The starting design was a 90-residue helical minibinder that lay with its first and fourth helices against Imm1, the immunity protein of a predicted polymorphic toxin system from Actinokineospora auranticolor. Every complex described here was modeled, and every binding outcome was predicted from those models rather than measured.

Target sequence: MPLLEEEFIAIDEIAQGVDLVAAVRELNDSGVKKPWAWVLASNWEELGEGEIRSSMMFGVNNDRGILAWRQGWEASVPTIGVGTEWTTVYLGGMYDSSAQPGSDVPIEIVYQAVEEYLATRERPTCVEWRRGEIAPRRR

Starting binder sequence: SMNLIKRKIRFSFLLWTYMNLEEYLSEEDAEKVVDEVLDRLGDSGKTDEEIAEMILEVVKEKLSNYSEDIVEEVYDMLVHTVIFLLKKYN

In silico complex, binder last:
């Protein structure tokens, strides 16, 4: 439960025996009243030569969710993703953030993508990806 | 433990700067800022006001060559991250 209230989750620091996807699914199945999101990352601290930092933003909003990938400067969204505008999501259920256009997917795609990322530590292959947008800084 | 909380603060702040300020704030300077904040945070419970004042001092000192926009964004995010995670896990 405390894990789901974090905004940024390091895969390598998830306690043994914790099933993140099961916990997120349980939260969402109870019915959320606002879109929850998280940023998940691995290989963060000690990069080998030529390695590029990557992360996944994922979120839940009942039968829909969001899914986005970041590697270096390049943002990606699923080709099946919908939405033409930046939308508000709540990191850990509380901290305002933005989900990019094209990130809105069926909820089962979110669960599948997160499970794959946790297992492989690589960008999920369960969807096709296309170039997305990086949020402009707010003033 | 305080060591765990500090690791979470560091991870969260550095990932945030990577996502939001990569073109504007070097990774080296982001690390210097957060590492100094964590060093000054120590083990004792500071009030939220003491934490915010300490973070302001660090950010202004370490990022003195950056625009006020960057300084303000870094300050706001560090204050949020430190206070949130201390309250969550301390």
């Amino acid at each position: 439960m405390p894990l789901l209230e974090e905004e940024f989750i390091a895969i390598d620091e998830i306690a043994q025996g914790v099933d993140l996807v099961a916990a997120v699914r349980e939260l969402n199945d109870s019915g959320v009243k606002k879109p929850w999101a998280w940023v998940l990352a691995s290989n963060w601290e000690e990069l080998g030569e030529g390695e590029i930092r990557s992360s996944m933003m994922f979120g839940v909003n009942n039968d829909r969710g969001i899914l986005a990938w970041r590697q270096g400067w390049e943002a990606s969204v699923p080709t099946i993703g919908v939405g033409t505008e930046w939308t508000t999501v709540y990191l850990g259920g509380m901290y305002d953030s933005s989900a990019q256009p094209g990130s809105d997917v069926p909820i089962e795609i979110v669960y599948q993508a997160v499970e794959e990322y946790l297992a492989t530590r690589e960008r999920p292959t369960c969807v096709e990806w296309r170039r997305g947008e990086i949020a402009p800084r707010r003033r | 433990s305080m060591n765990l909380i500090k690791r979470k603060i560091r991870f969260s702040f550095l990932l945030w700067t990577y996502m939001n300020l990569e073109e504007y704030l070097s990774e080296e300077d982001a690390e210097k800022v957060v590492d100094e904040v964590l060093d000054r945070l120590g083990d004792s419970g500071k009030t939220d006001e003491e934490i915010a004042e300490m973070i302001l001092e660090v950010v202004k000192e370490k990022l003195s060559n950056y625009s006020e926009d960057i300084v303000e964004e870094v300050y706001d995010m560090l204050v949020h991250t430190v206070i949130f995670l201390l309250k969550k896990y301390n």

On the binder's first helix, Phe11, Leu14, Leu15, Trp16 and Met19 covered a largely nonpolar patch around the target's Phe8, Val39 and Trp44, while Arg7 and Lys8 paired with target glutamates. The binder's Tyr18 and the loop after it met the target's Arg53, Arg70, Gly72 and Trp73. The fourth helix ran from the target's Arg137, past Tyr95, to its acidic N-terminal stretch.

With methionine in place of Glu22, in the loop after the binder's first helix, predicted binding improved greatly. The glutamate had formed a salt bridge with target Arg70 and rested against Trp73. Methionine gave up the bridge and lay against both Gly72 and Trp73, while binder Asp69 gained a salt bridge to target Arg137. A flexible nonpolar chain probably suited this aromatic surface better than a carboxylate did. This mutant became the current lead.

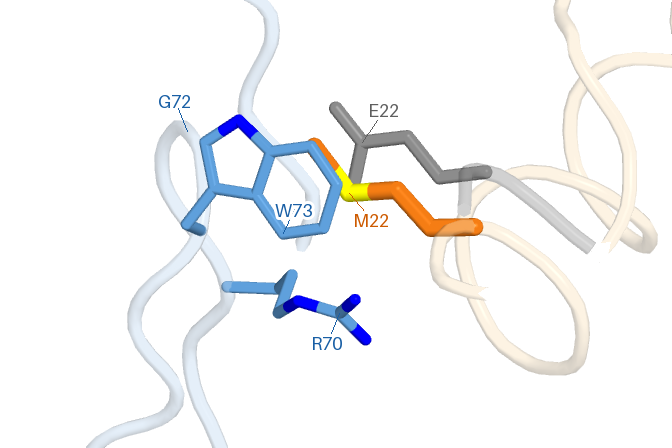
Methionine in place of Glu22 near target Arg70, Gly72 and Trp73, with the old side chain gray, the new one orange and target residues blue. These views use one predicted model apiece and draw its polar contacts as dashes; the text goes by what most predictions agree on, which may be fewer bonds.

When the first helix carried tyrosine in place of Phe11, the binder's modeled hold loosened sharply. Phenylalanine had nestled among the target's Phe8, Ile9, Ala10, Ala41 and Trp44, whereas the mutant could not be placed reliably. The pocket may have had neither room nor a hydrogen-bond partner for the added hydroxyl.

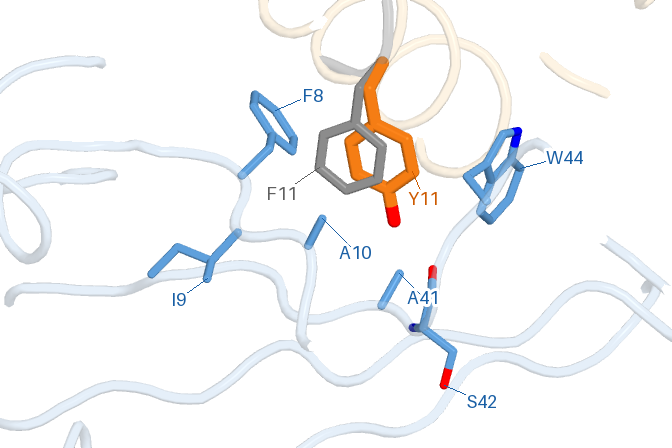
Tyrosine in place of Phe11, laid onto the earlier pose, with target Phe8, Ile9, Ala10, Ala41 and Trp44.

Glutamate in place of Phe11 seemed to diminish predicted affinity severely. Of the target's pocket residues, it reached only Phe8 and Trp44. The binder shifted, and despite new contacts through its Arg7 and Ser12, its Leu15 left target Val39 and Trp44 and its Trp16 left target Phe8. A charge was probably too costly to bury here.

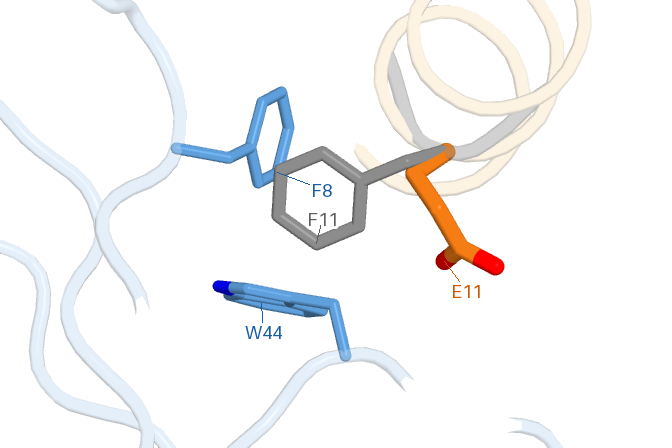
Glutamate in place of Phe11 beside target Phe8 and Trp44, with the old binder laid onto the new pose.

With lysine in place of Ser12, computed binding weakened greatly. The small serine on the first helix had sat against target Phe8, and with lysine no trustworthy arrangement emerged. A long, charged side chain plausibly did not fit where the helix passed so near that ring.

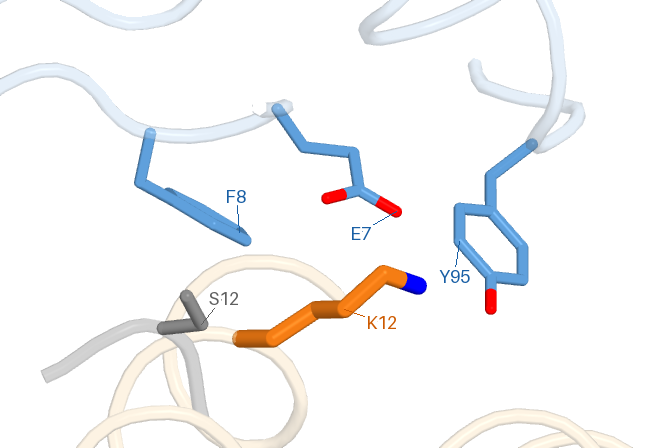
Lysine in place of Ser12, with target Glu7, Phe8 and Tyr95.

Given tryptophan in place of Lys8, also on the first helix, the binder's predicted grip was much looser. Lysine had made a salt bridge with target Glu6, and the mutant's position on the target was uncertain. Lost charge pairing, added bulk or both could have been responsible.

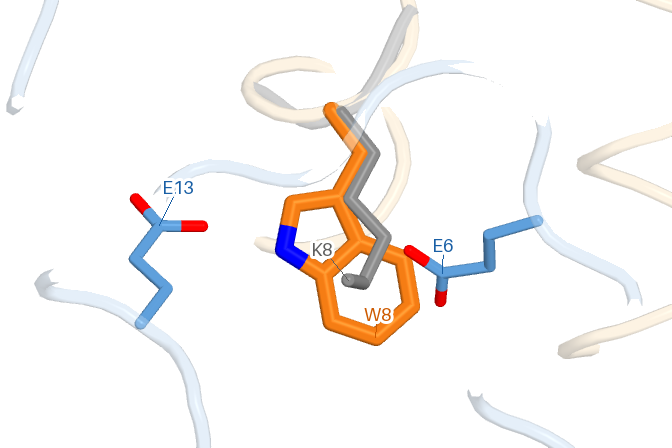
Tryptophan in place of Lys8, laid onto the earlier pose, with target Glu6 and Glu13.

Glycine in place of Met22 appeared to cut modeled affinity steeply. Where methionine had covered the target's Gly72 and Trp73, glycine only grazed Trp73. This supported the idea that nonpolar bulk mattered here, although glycine may also have made the binder's loop too mobile.

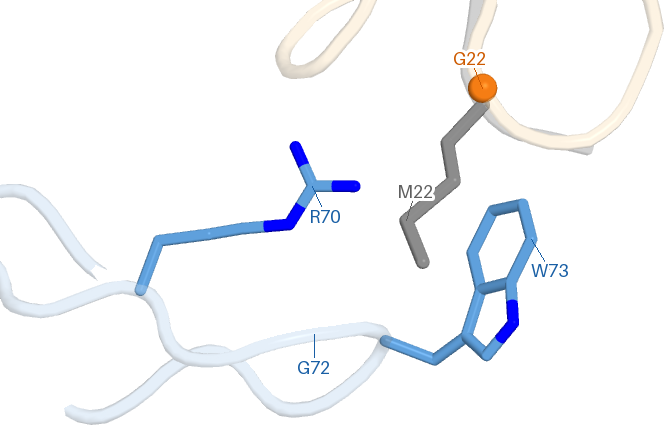
Glycine in place of Met22, with target Arg70, Gly72 and Trp73.

With methionine in place of Tyr18, late in the first helix, predicted binding fell a long way. Tyrosine had leaned on the target's Trp44, Arg53 and Arg70 and hydrogen-bonded to the backbone of Arg53 and Gly72. The mutant sat in a different pose, its new methionine touching only target Trp73. The missing polar group had probably helped fix the helix in position.

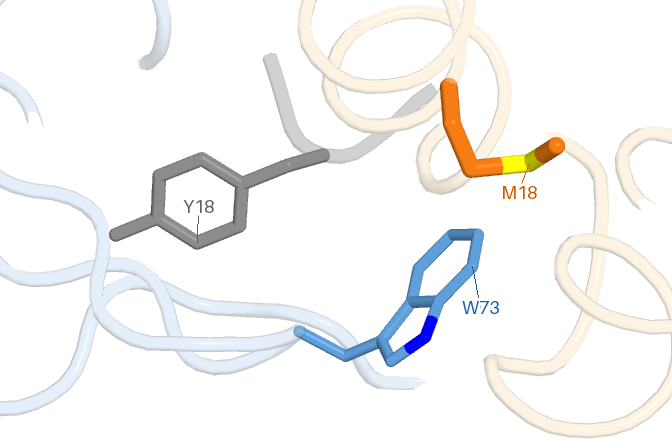
Methionine in place of Tyr18 beside target Trp73, with the old binder laid onto the new pose.

Once arginine stood in place of Tyr18, the expected hold slackened greatly. Arginine touched target Arg53 but made none of tyrosine's hydrogen bonds, and it brought like charges close together. The binder shifted, gaining some contacts but pulling its Leu15 off target Trp44 and its Tyr24 and Asp69 off target Arg137. Repulsion likely compounded the loss of the hydrogen bonds.

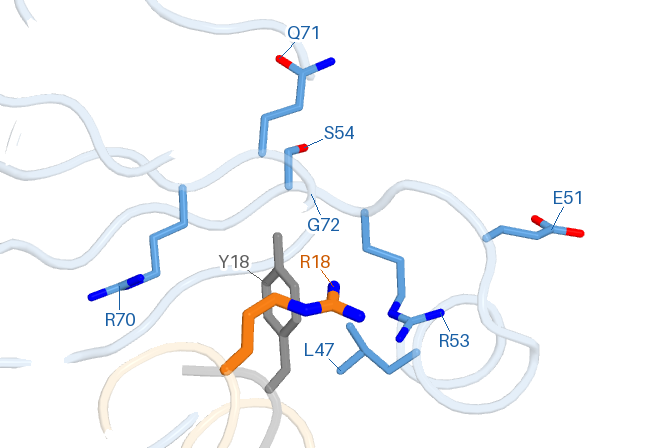
Arginine in place of Tyr18, with target residues including Glu51, Arg53, Arg70 and Gly72.

Valine in place of Phe11 seemed to lower computed affinity drastically. It touched target Phe8 and Glu45 but missed the rest of the pocket, and as the binder moved, its Trp16 and Met77 lost target Phe8. Nonpolar character alone was apparently insufficient. Taken with tyrosine and glutamate, valine suggested a pocket matched to the size and shape of a plain phenyl ring.

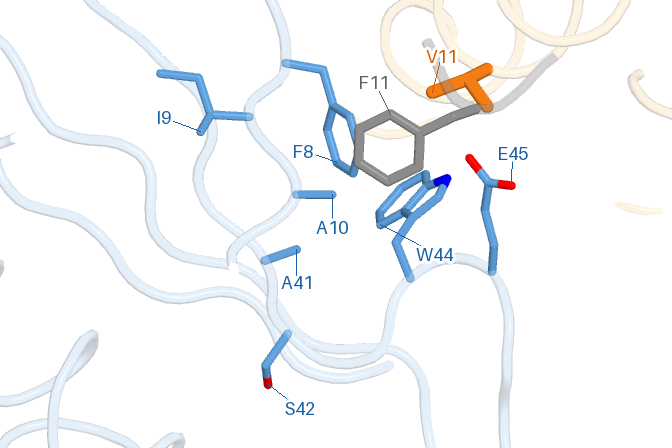
Valine in place of Phe11, with target residues including Phe8, Ala41, Trp44 and Glu45.

With tryptophan in place of Glu73, on the fourth helix, predicted binding weakened. Glutamate had formed a salt bridge with target Arg137, whereas the new ring found no lasting partner. Contacts also rearranged elsewhere, with binder Tyr24 leaving target Arg137 and binder Lys8 switching from target Glu6 to Glu13. An acid probably suited the target's arginine-rich tail better.

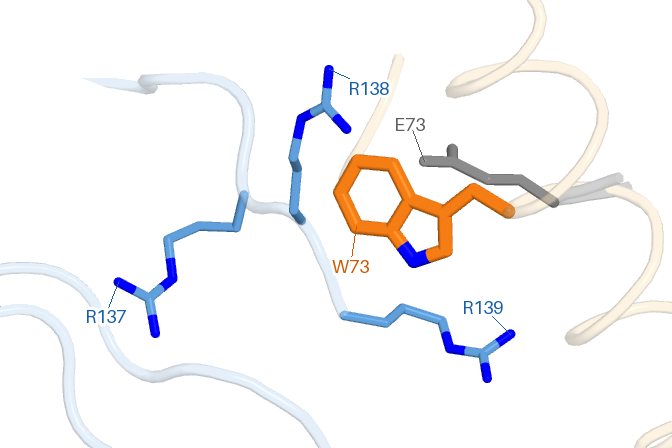
Tryptophan in place of the binder's Glu73, with target Arg137, Arg138 and Arg139.

When glutamine was present in place of Arg10, the modeled hold loosened greatly. This first-helix arginine had lain against target Glu45 and formed a salt bridge with it, and the mutant had no dependable placement. Glutamine is polar but neutral, so the charge itself may have mattered. The current lead still carried only the Met22 change.

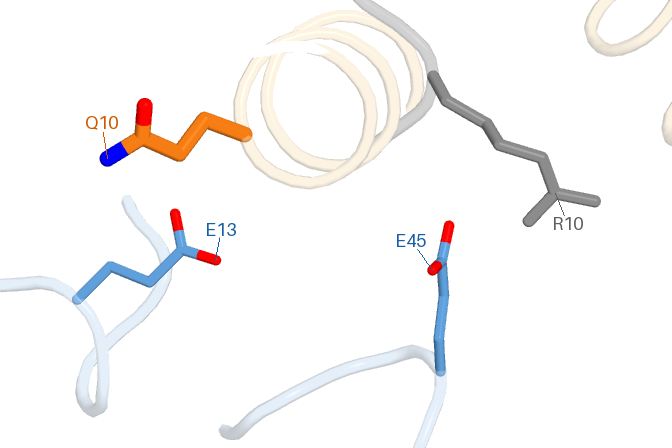
Glutamine in place of Arg10, laid onto the earlier pose, with target Glu13 and Glu45.

Glutamine in place of Tyr18 seemed to enhance predicted affinity. It stayed against target Trp44 and Arg53, keeping both the hydrogen bond to the Arg53 backbone and the one from its own backbone to target Arg70. The bond to target Gly72 disappeared, as did binder Met77's contact with target Tyr95. A neutral hydrogen-bonding group apparently preserved what methionine and arginine could not, though the contacts did not explain why it surpassed tyrosine. This mutant became the current lead.

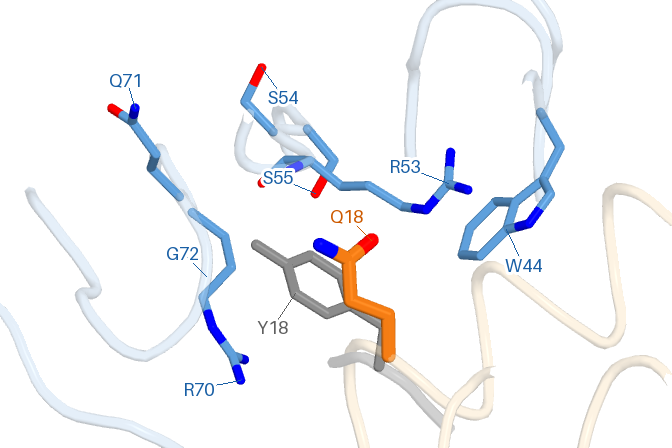
Glutamine in place of Tyr18, with target residues including Trp44, Arg53, Arg70 and Gly72.

With isoleucine in place of Lys88, near the end of the fourth helix, computed binding improved. Lysine had touched target Pro2 and formed a salt bridge with Glu5. Isoleucine simply rested against Glu5, and binder Met77 regained target Tyr95. Salt bridges at an interface's edge often contribute little, and compact packing may have been worth more. The change joined Met22 and Gln18 in the current lead.

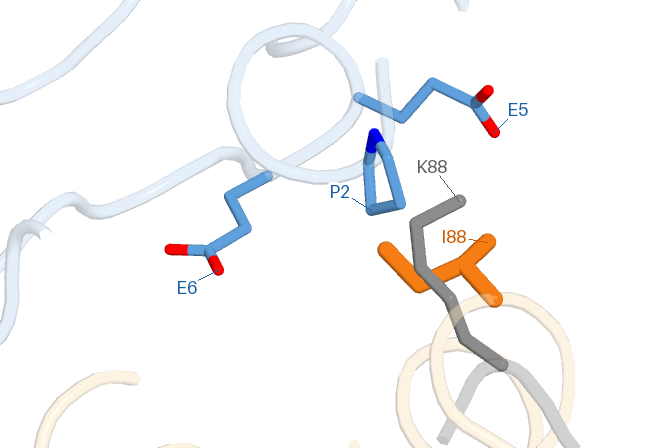
Isoleucine in place of Lys88, with target Pro2, Glu5 and Glu6.

When the second helix carried isoleucine in place of Glu27, the predicted hold stayed about the same. Both side chains lay against target Trp44, but only glutamate formed a salt bridge with target Arg53. That bridge therefore looked dispensable, or was offset by nonpolar packing. The current lead kept Glu27.

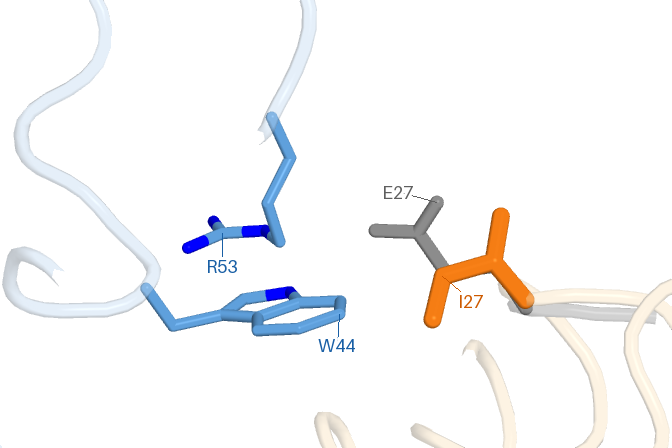
Isoleucine in place of Glu27, with target Trp44 and Arg53.

Threonine in place of Leu4 appeared to leave modeled affinity intact. At the start of the first helix, either residue only brushed target Glu13, which probably explained the tolerance. A new contact between binder Asp69 and target Arg139 brought no evident benefit, and the change was not kept.

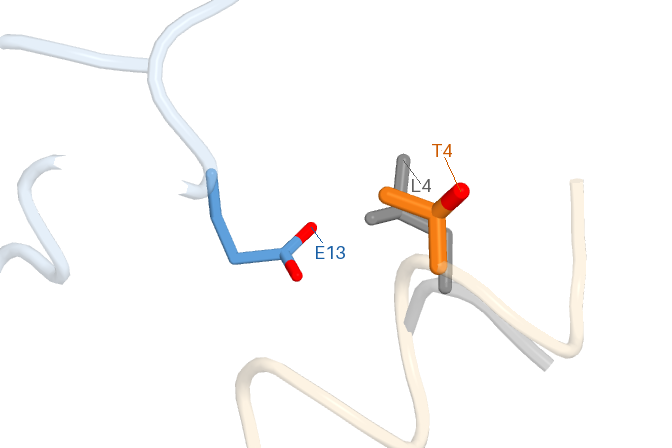
Threonine in place of Leu4, with target Glu13.

With histidine in place of Phe84, on the fourth helix, predicted binding strengthened. Phenylalanine had rested on target Glu5, whereas histidine hydrogen-bonded to that residue's backbone. Binder Ile88 also gained contact with target Glu6, while binder Ile70 lost target Arg137. A ring able to hydrogen-bond plausibly suited this polar stretch better, and this mutant became the current lead.

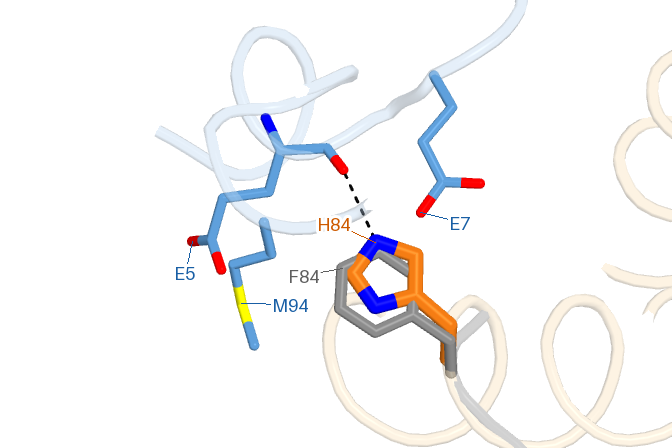
Histidine in place of Phe84, with target Glu5, Glu7 and Met94.

Given phenylalanine in place of Glu31, on the second helix, the expected grip held about steady. Glutamate had scarcely reached target Trp44, and the new ring settled against it. However, binder Gln18 lost its hydrogen bond to the backbone of target Arg53, so gain and loss may have canceled. The change was set aside.

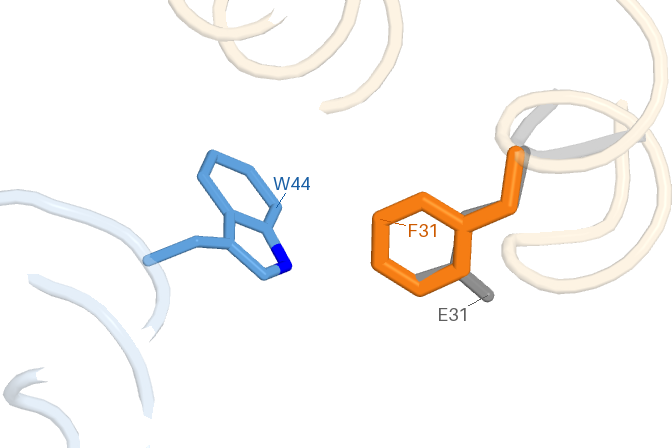
Phenylalanine in place of Glu31, with target Trp44.

The best design overall combined Gln18, Met22, His84 and Ile88. It was predicted to bind far better than the starting design, and its interface was modeled with confidence.

Final binder sequence: SMNLIKRKIRFSFLLWTQMNLMEYLSEEDAEKVVDEVLDRLGDSGKTDEEIAEMILEVVKEKLSNYSEDIVEEVYDMLVHTVIHLLKIYN

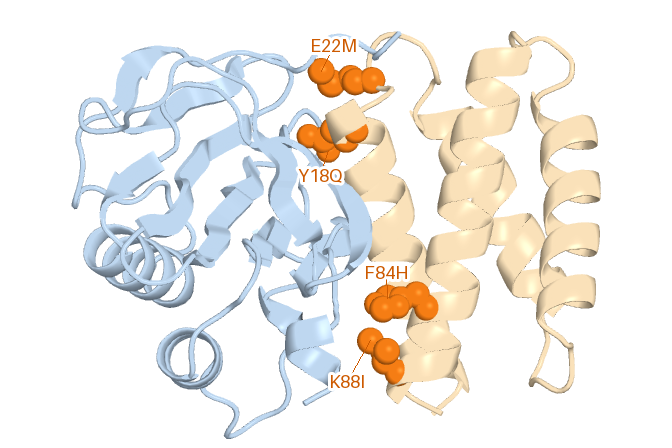
The whole final complex, with the target pale blue, the binder pale orange and the side chains that differ from the start as orange spheres.

The predictions favored a binder centered on Phe11, whose plain aromatic ring filled the pocket between target Phe8 and Trp44, with the binder's nonpolar Leu14, Leu15, Trp16 and Met19 nearby and a small residue at position 12. Around that core they favored complementary charges: binder Lys8 and Arg10 facing target Glu6 and Glu45, and binder Glu73 facing target Arg137. They also preferred a neutral hydrogen-bonding side chain at binder position 18 and histidine at 84, both reaching the target's backbone, and nonpolar side chains at 22 and 88, even at the cost of salt bridges. Binder positions 4, 27 and 31 tolerated the single change each received. The changes to avoid, by these predictions, were a hydroxyl, an acid or a smaller side chain at 11, a long charged residue at 12, methionine or a positive charge at 18, glycine at 22, and neutral replacements for the paired charges at 8, 10 and 73.